# Shaping a helical minibinder against a glucanase

The starting design is an 85-residue, two-helix minibinder that lays its second helix along a glucanase from Stappiaceae. All structures and binding outcomes here come from computation, not measurement.

Target sequence: MTTGMALFLSLAPAHAEPVFGASARSKEAVSLWLGSAWRDYTSRHMTPEGAVIDDANEGISHSEGQGYGMVLAVAVDDRETFKLIRDYTYENLQVRKDHLFAWKVLHTPEGPNVADTNNATDGDLLIAWALIEAYKSWGDPEDLASAKVVLADIAATLLQQTALGPVLVPGSEGFVSGDHQTVTVNPSYWVYPALETIAEFDTSANWGEVAVVGEDVLDLSQRAPSYLPPDWVDIGGLKLVPSDKFTPEFGYNAIRVPLYLALSRNALRVKKAADFSTLRGFADPRGPSVTQIVTGEPKSVMGGIGFRAIAALTRCMDKAEPFPSELLQIGTDDYYSTTLQIFTILAIAERYPQCLSPEW

Starting design: MSEEEELEEELEEFIEEAVEEFVENIEEDVEDFVKLVEAVLEDDDFDPEEKKQTIEIFFERLIRLMEFRMSDLERKIRRVREELE

The two are predicted to dock like this:
Amino acid sequence: MTTGMALFLSLAPAHAEPVFGASARSKEAVSLWLGSAWRDYTSRHMTPEGAVIDDANEGISHSEGQGYGMVLAVAVDDRETFKLIRDYTYENLQVRKDHLFAWKVLHTPEGPNVADTNNATDGDLLIAWALIEAYKSWGDPEDLASAKVVLADIAATLLQQTALGPVLVPGSEGFVSGDHQTVTVNPSYWVYPALETIAEFDTSANWGEVAVVGEDVLDLSQRAPSYLPPDWVDIGGLKLVPSDKFTPEFGYNAIRVPLYLALSRNALRVKKAADFSTLRGFADPRGPSVTQIVTGEPKSVMGGIGFRAIAALTRCMDKAEPFPSELLQIGTDDYYSTTLQIFTILAIAERYPQCLSPEW
Amino acid sequence: MSEEEELEEELEEFIEEAVEEFVENIEEDVEDFVKLVEAVLEDDDFDPEEKKQTIEIFFERLIRLMEFRMSDLERKIRRVREELE
């Protein structure tokens, strides 16, 4: 019985019947929580001008943070804040000769300063995704047109053909070797819910195929002893290895992988998200751990509320454990942890209402 | 030719092109799968267990691509039905 094609509850297609008994009160309570969490987020992690501030990273703003802020603003129906973040992003990060965004901007006494014009492709994808969601919600055709211009530039310059098909190059410079035989990729740059929505609105690339290649990268890099995806992977042939340009670990990048898979409308991707709950370094009761890929040894716990929230979601998806109410605290964490917390609760509200505790 | 007849001819051409594209894509997906399997089997950097695991991954990849192709075709056919209703 697949009730899964309605956007509401389509997330439980193969093994769970829709729980109509998830009460209207429970959905309303989550909606109220999201409103409160968003007000806290904008007060602590955003400037009045629309810059999202990464307070754990020298107070910079970056294309990922702008993209996340824009997506969340649409998700909570805050059009005014969406416009502030969008306009800041275009004014201060769209400083390249193409239409992609510089990955970071520094806040100086003389104003915003971009020293490095390289892009971060997941930031560009998040911004394009947010623009499409804004178009879907509020109908401004300029938002859709702007998204398609960004997507055309990603398609033209950031999809490298490999034996696996088109891979997302993480940025315009520094990720393809001089002989073009090795590509360094970041498995967490495949933002599956973004690629799925983008595929509905844009044909400058086969975005469905791009998403399938992302799953191939996960499957081929999730090997013994940890079975966790590395933050960074080199593709030089069919045997994928952790990149030696970075610390070979599952860490603060790849923690996003199970969240993006959980947000997918594809049942196989949802299954992959749930499977993370079984992995040693991820299943630590104190929270997921930064894990050395070569040895499989956990190094340190990612104890922030957002990382614990992702792990709790996967346990609910896998074992029907209710999402713990202590992970609903607002105002405790930095920009990145709080961002991931809010996205996790958004996933629960829209796709995994069975994770709601009756005590919410 | 009436506008109704012209629409029906356009929808027939659209369906034919969608099915042809679907078939072509499936053929390419299968050809790619065969090439990937052959490449793995010939690669001495893979031990036999690694070859088995990698080939299983590529077969699952083929299945995911075929499901994507079918979903794409289904969407196009649904549009035709909507244009006639």

The binder's Leu36, Phe46 and Phe58 cover a hydrophobic patch formed by target Ala163, Leu164, Leu220 and Leu238. Farther along, binder Arg61 and Arg64 meet an acidic helix bearing target Glu215, Asp216 and Asp219. Each round modifies the running best, initially this design.

## Round 1

Q: How does Leu36→Ala alter the way the binder recognises the target?

A: Predicted recognition worsens sharply. Leu36, on the first helix, rests against target Ala163 and Leu238, and with alanine the binder cannot be placed reliably. A methyl group is probably too short to cover this patch. The starting design stays.

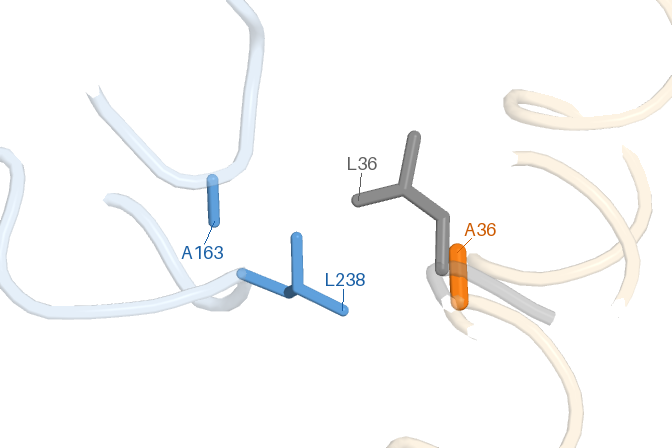
Leu36→Ala beside target Ala163 and Leu238, with the old side chain gray, the new one orange and target residues blue. Dashes in these pictures mark polar contacts in a single prediction; the text goes by what most predictions agree on, which may be fewer bonds.

## Round 2

Q: What happens to binding if we go with Phe68→Trp and Arg75→Ile?

A: It is predicted to improve, and the pair enters the running best. On the second helix, Phe68 lies against target Asn206 and Gly208. Tryptophan keeps the Gly208 contact, reaches Ala199 and hydrogen-bonds to Asn206, while neither residue at binder position 75 engages the target consistently. The larger ring with its NH donor plausibly explains the gain, although neither substitution is tested alone.

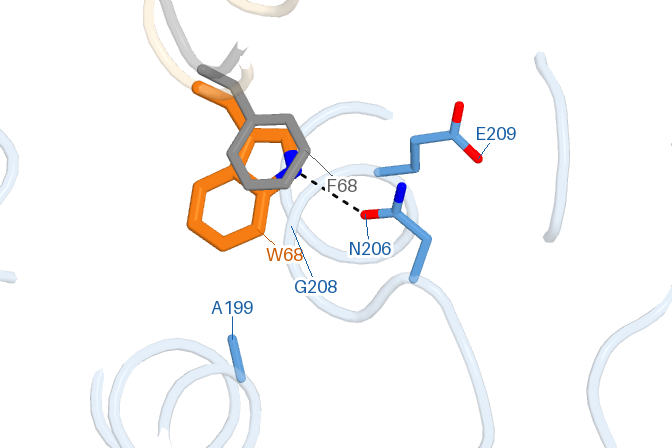
Phe68→Trp with target Ala199, Asn206, Gly208 and Glu209.

## Round 3

Q: Does Arg61→Lys impair binding to the target?

A: No, it improves predicted binding and is carried forward. Midway along the second helix, either side chain hydrogen-bonds to the backbone of target Leu164 and lies against Asp216, forming a salt bridge. Positive charge suits this acidic site, but the contacts do not explain lysine's advantage.

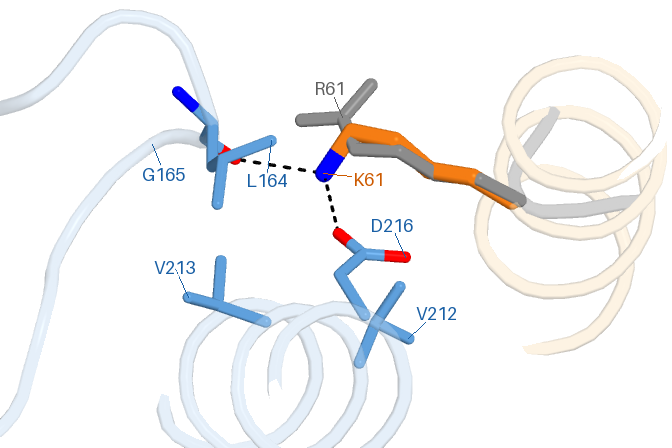
Arg61→Lys among target residues including Leu164, Val212 and Asp216.

## Round 4

Q: What does Arg69→Gln do to the strength of the complex?

A: Nothing notable is predicted. Arg69, on the second helix, only grazes target Asn206 and Glu209, and glutamine makes no lasting contact. There seems to be little to lose here, and the running best keeps arginine.

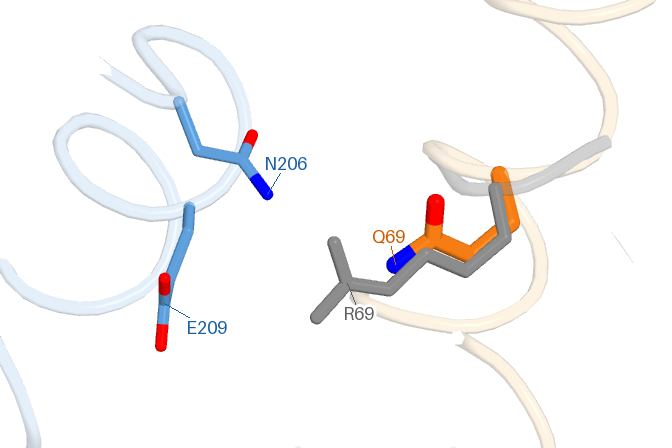
Arg69→Gln with target Asn206 and Glu209.

## Round 5

Q: Would Glu50→Trp with Ile75→His hurt how this binder sticks to the target?

A: Yes, it is predicted to hurt badly, so neither is kept. Glu50, early in the second helix, forms a salt bridge with target Lys239, whereas tryptophan leans on target Arg223. Position 75 brushes target Glu200 either way.

The binder also shifts: its Asp45 loses a backbone hydrogen bond to target Lys239, its Phe46 leaves Leu238, and its Trp68 leaves Ala199. Trading a charge pair for a bulky ring is the likelier cause, though the histidine may contribute.

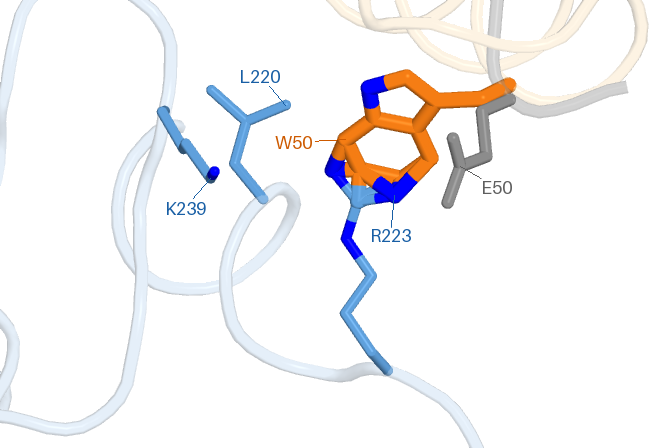
Glu50→Trp with target Leu220, Arg223 and Lys239.

## Round 6

Q: Consider Arg79→Lys for the binder. Is it worth it?

A: Not for binding, as no real change is expected. Arg79, late in the second helix, skims target Glu200, and lysine finds no regular partner. Binder Arg69 gains a salt bridge to target Glu209 without evident benefit. The running best stands.

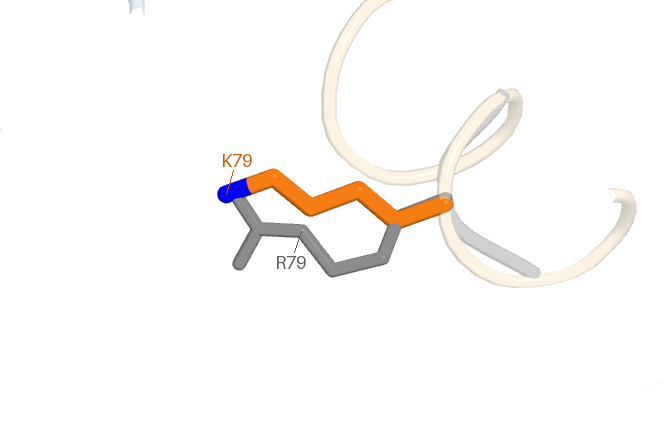
Arg79→Lys, with the old binder laid onto the new pose and no target residue near enough to draw.

## Round 7

Q: How do Leu36→Lys and Thr54→Trp alter recognition of the target?

A: Modelled recognition becomes far worse, and both are dropped. Beforehand, Leu36 covers target Ala163 and Leu238, while Thr54 on the second helix lightly meets target Leu220 and Arg223. Afterwards, no dependable bound arrangement emerges. A charge on the hydrophobic patch, crowding by tryptophan, or both could be responsible.

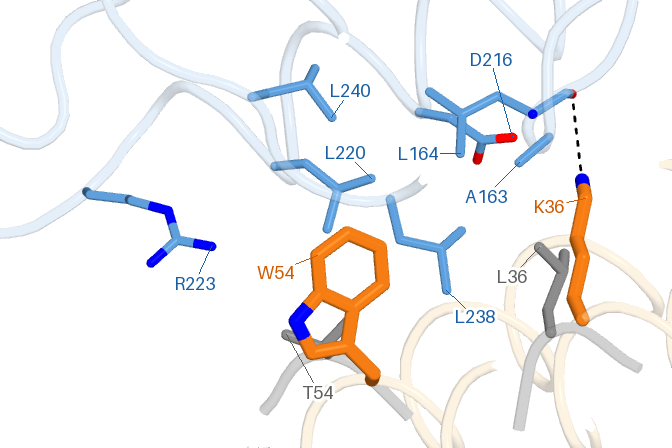
Thr54→Trp and Leu36→Lys with target residues including Ala163, Leu220, Arg223 and Leu238.

## Round 8

Q: What happens to binding with Glu60→Met?

A: Computed binding improves, giving a new running best. Glu60, on the second helix, has no stable target partner at this stage, while methionine just reaches target Leu268. Binder Gln53 gains a hydrogen bond to target Arg223, and binder Arg69 settles against Glu209. Less favorably, binder Asp29 approaches that same acidic Glu209, and binder Leu36 loses touch with Ala163.

In the starting design, Glu60 sits near target Asp219, so removing its negative charge may ease repulsion from the acidic helix.

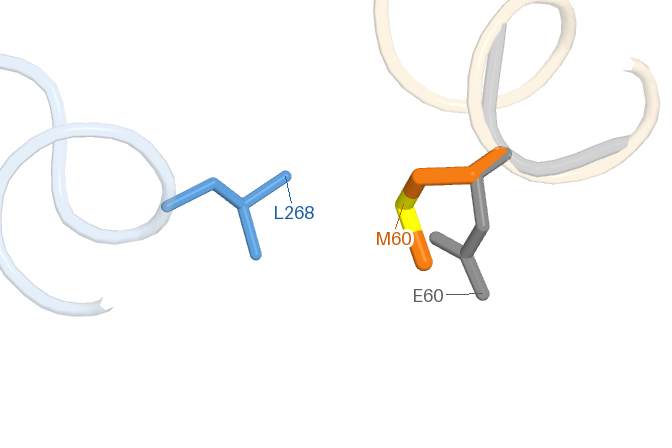
Glu60→Met with target Leu268.

## Round 9

Q: Does Gln53→Glu impair binding?

A: No, predicted binding is left about the same. On the second helix, Gln53 hydrogen-bonds to target Arg223. Glutamate could in principle pair with that arginine, yet it forms no persistent contact. The hydrogen bond appears dispensable, and the running best is unchanged.

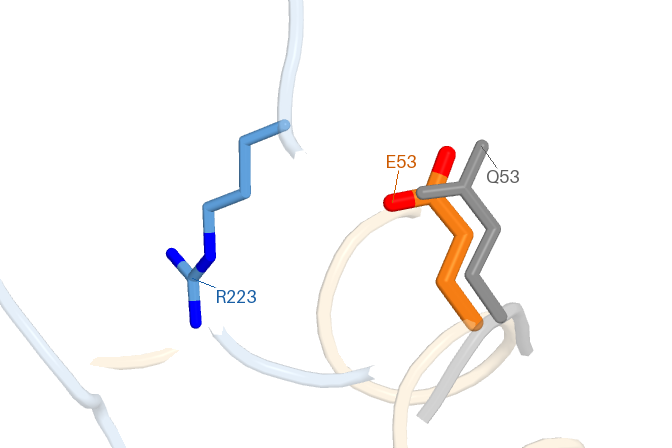
Gln53→Glu with target Arg223.

## Round 10

Q: What do Gln53→Glu and Thr54→Val together do to the strength of the complex?

A: Its computed strength hardly moves, and neither is adopted. This time glutamate replaces the hydrogen bond to target Arg223 with a salt bridge. Valine sits against target Leu220, where threonine only brushes Leu220 and Arg223. Better-looking contacts need not add affinity, perhaps because pairing charges also means stripping water from them.

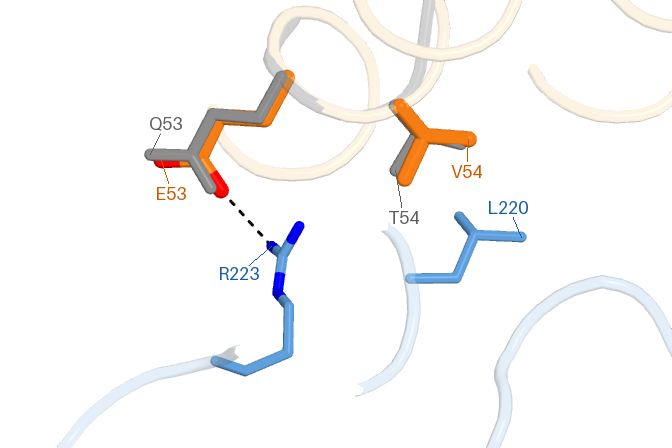
Thr54→Val and Gln53→Glu with target Leu220 and Arg223.

## Round 11

Q: Would Ile15→Leu hurt the binder's hold on the target?

A: No, the prediction shows no real effect. Neither side chain at this first-helix position keeps contact with the target, and their similar size and chemistry probably preserve the fold. Isoleucine stays.

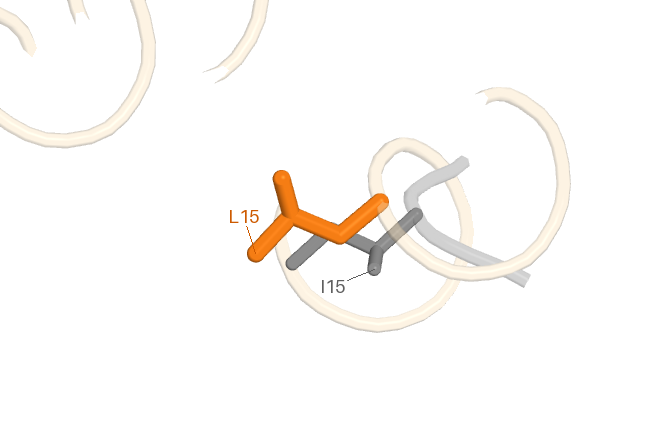
Ile15→Leu, with no target residue close enough to show.

## Round 12

Q: Is Phe58→Leu with Glu67→Asp worth making?

A: Probably not; binding is predicted to fall, so the running best stands. Both lie on the second helix. Phe58 nestles among target Leu164, Leu220 and Leu238, whereas leucine scarcely reaches Leu238. Aspartate turns Glu67's faint contacts into a hydrogen bond with target Asn266 and packing against Leu268.

Elsewhere, binder Leu36 regains target Ala163 and binder Arg64 pairs with Asp216, while binder Trp68 leaves Ala199 and binder Asp29 and Arg69 withdraw from Glu209. Lost aromatic coverage probably outweighs the gains, though the two substitutions are not separated.

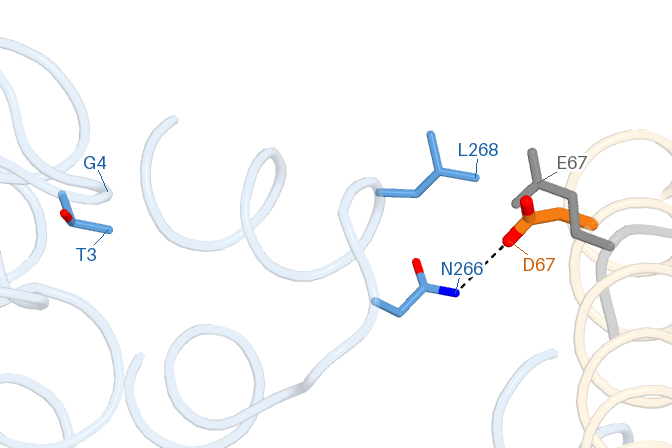
Glu67→Asp with target Thr3, Gly4, Asn266 and Leu268.

## Round 13

Q: How do Ser2→Thr and Glu6→Lys alter recognition?

A: Predicted recognition is essentially unchanged, and neither is kept. These positions, in the opening loop and first helix, have no sustained target contact before or after. Binder Gln53 loses its hydrogen bond to target Arg223, again at no apparent cost.

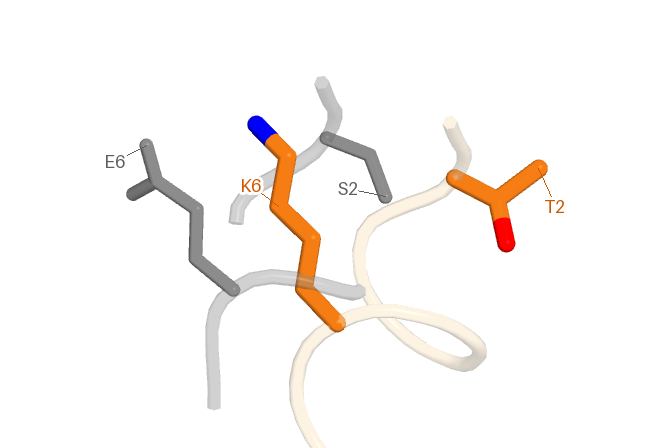
Ser2→Thr and Glu6→Lys, with no target residue near enough to draw.

## What this target wants

The overall best carries Glu60→Met, Arg61→Lys, Phe68→Trp and Arg75→Ile. It is predicted to bind far better than the start, with a confidently modelled interface.

Final design: MSEEEELEEELEEFIEEAVEEFVENIEEDVEDFVKLVEAVLEDDDFDPEEKKQTIEIFFMKLIRLMEWRMSDLEIKIRRVREELE

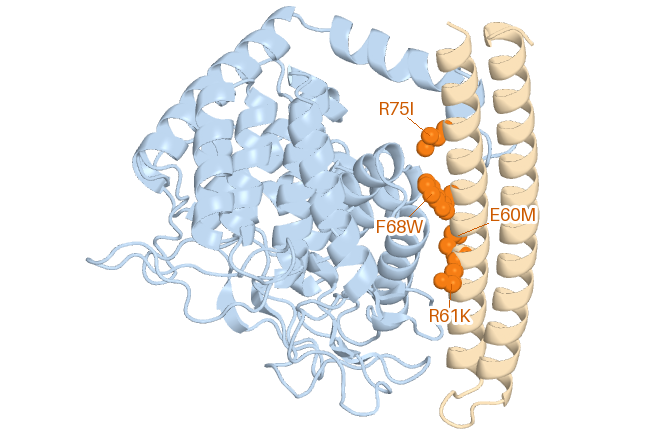
The final complex, with the target pale blue, the binder pale orange and side chains that differ from the start as orange spheres.

The predictions favor large hydrophobic side chains over the target's leucine patch, supplied by binder Leu36, Phe46 and Phe58, with Glu50 nearby to pair with target Lys239. Along the acidic helix, they favor lysine over arginine at binder position 61 and neutral methionine over glutamate at 60, while Arg64 supplies further salt bridges. Beyond that, they favor binder Trp68 against target Ala199, Asn206 and Gly208, introduced together with Ile75.

They argue against shrinking binder Leu36 and, from paired substitutions only, against charge at 36, bulky rings at 50 or 54, and a smaller side chain at 58. Extra salt bridges from binder positions 53 and 69 bring no clear predicted gain.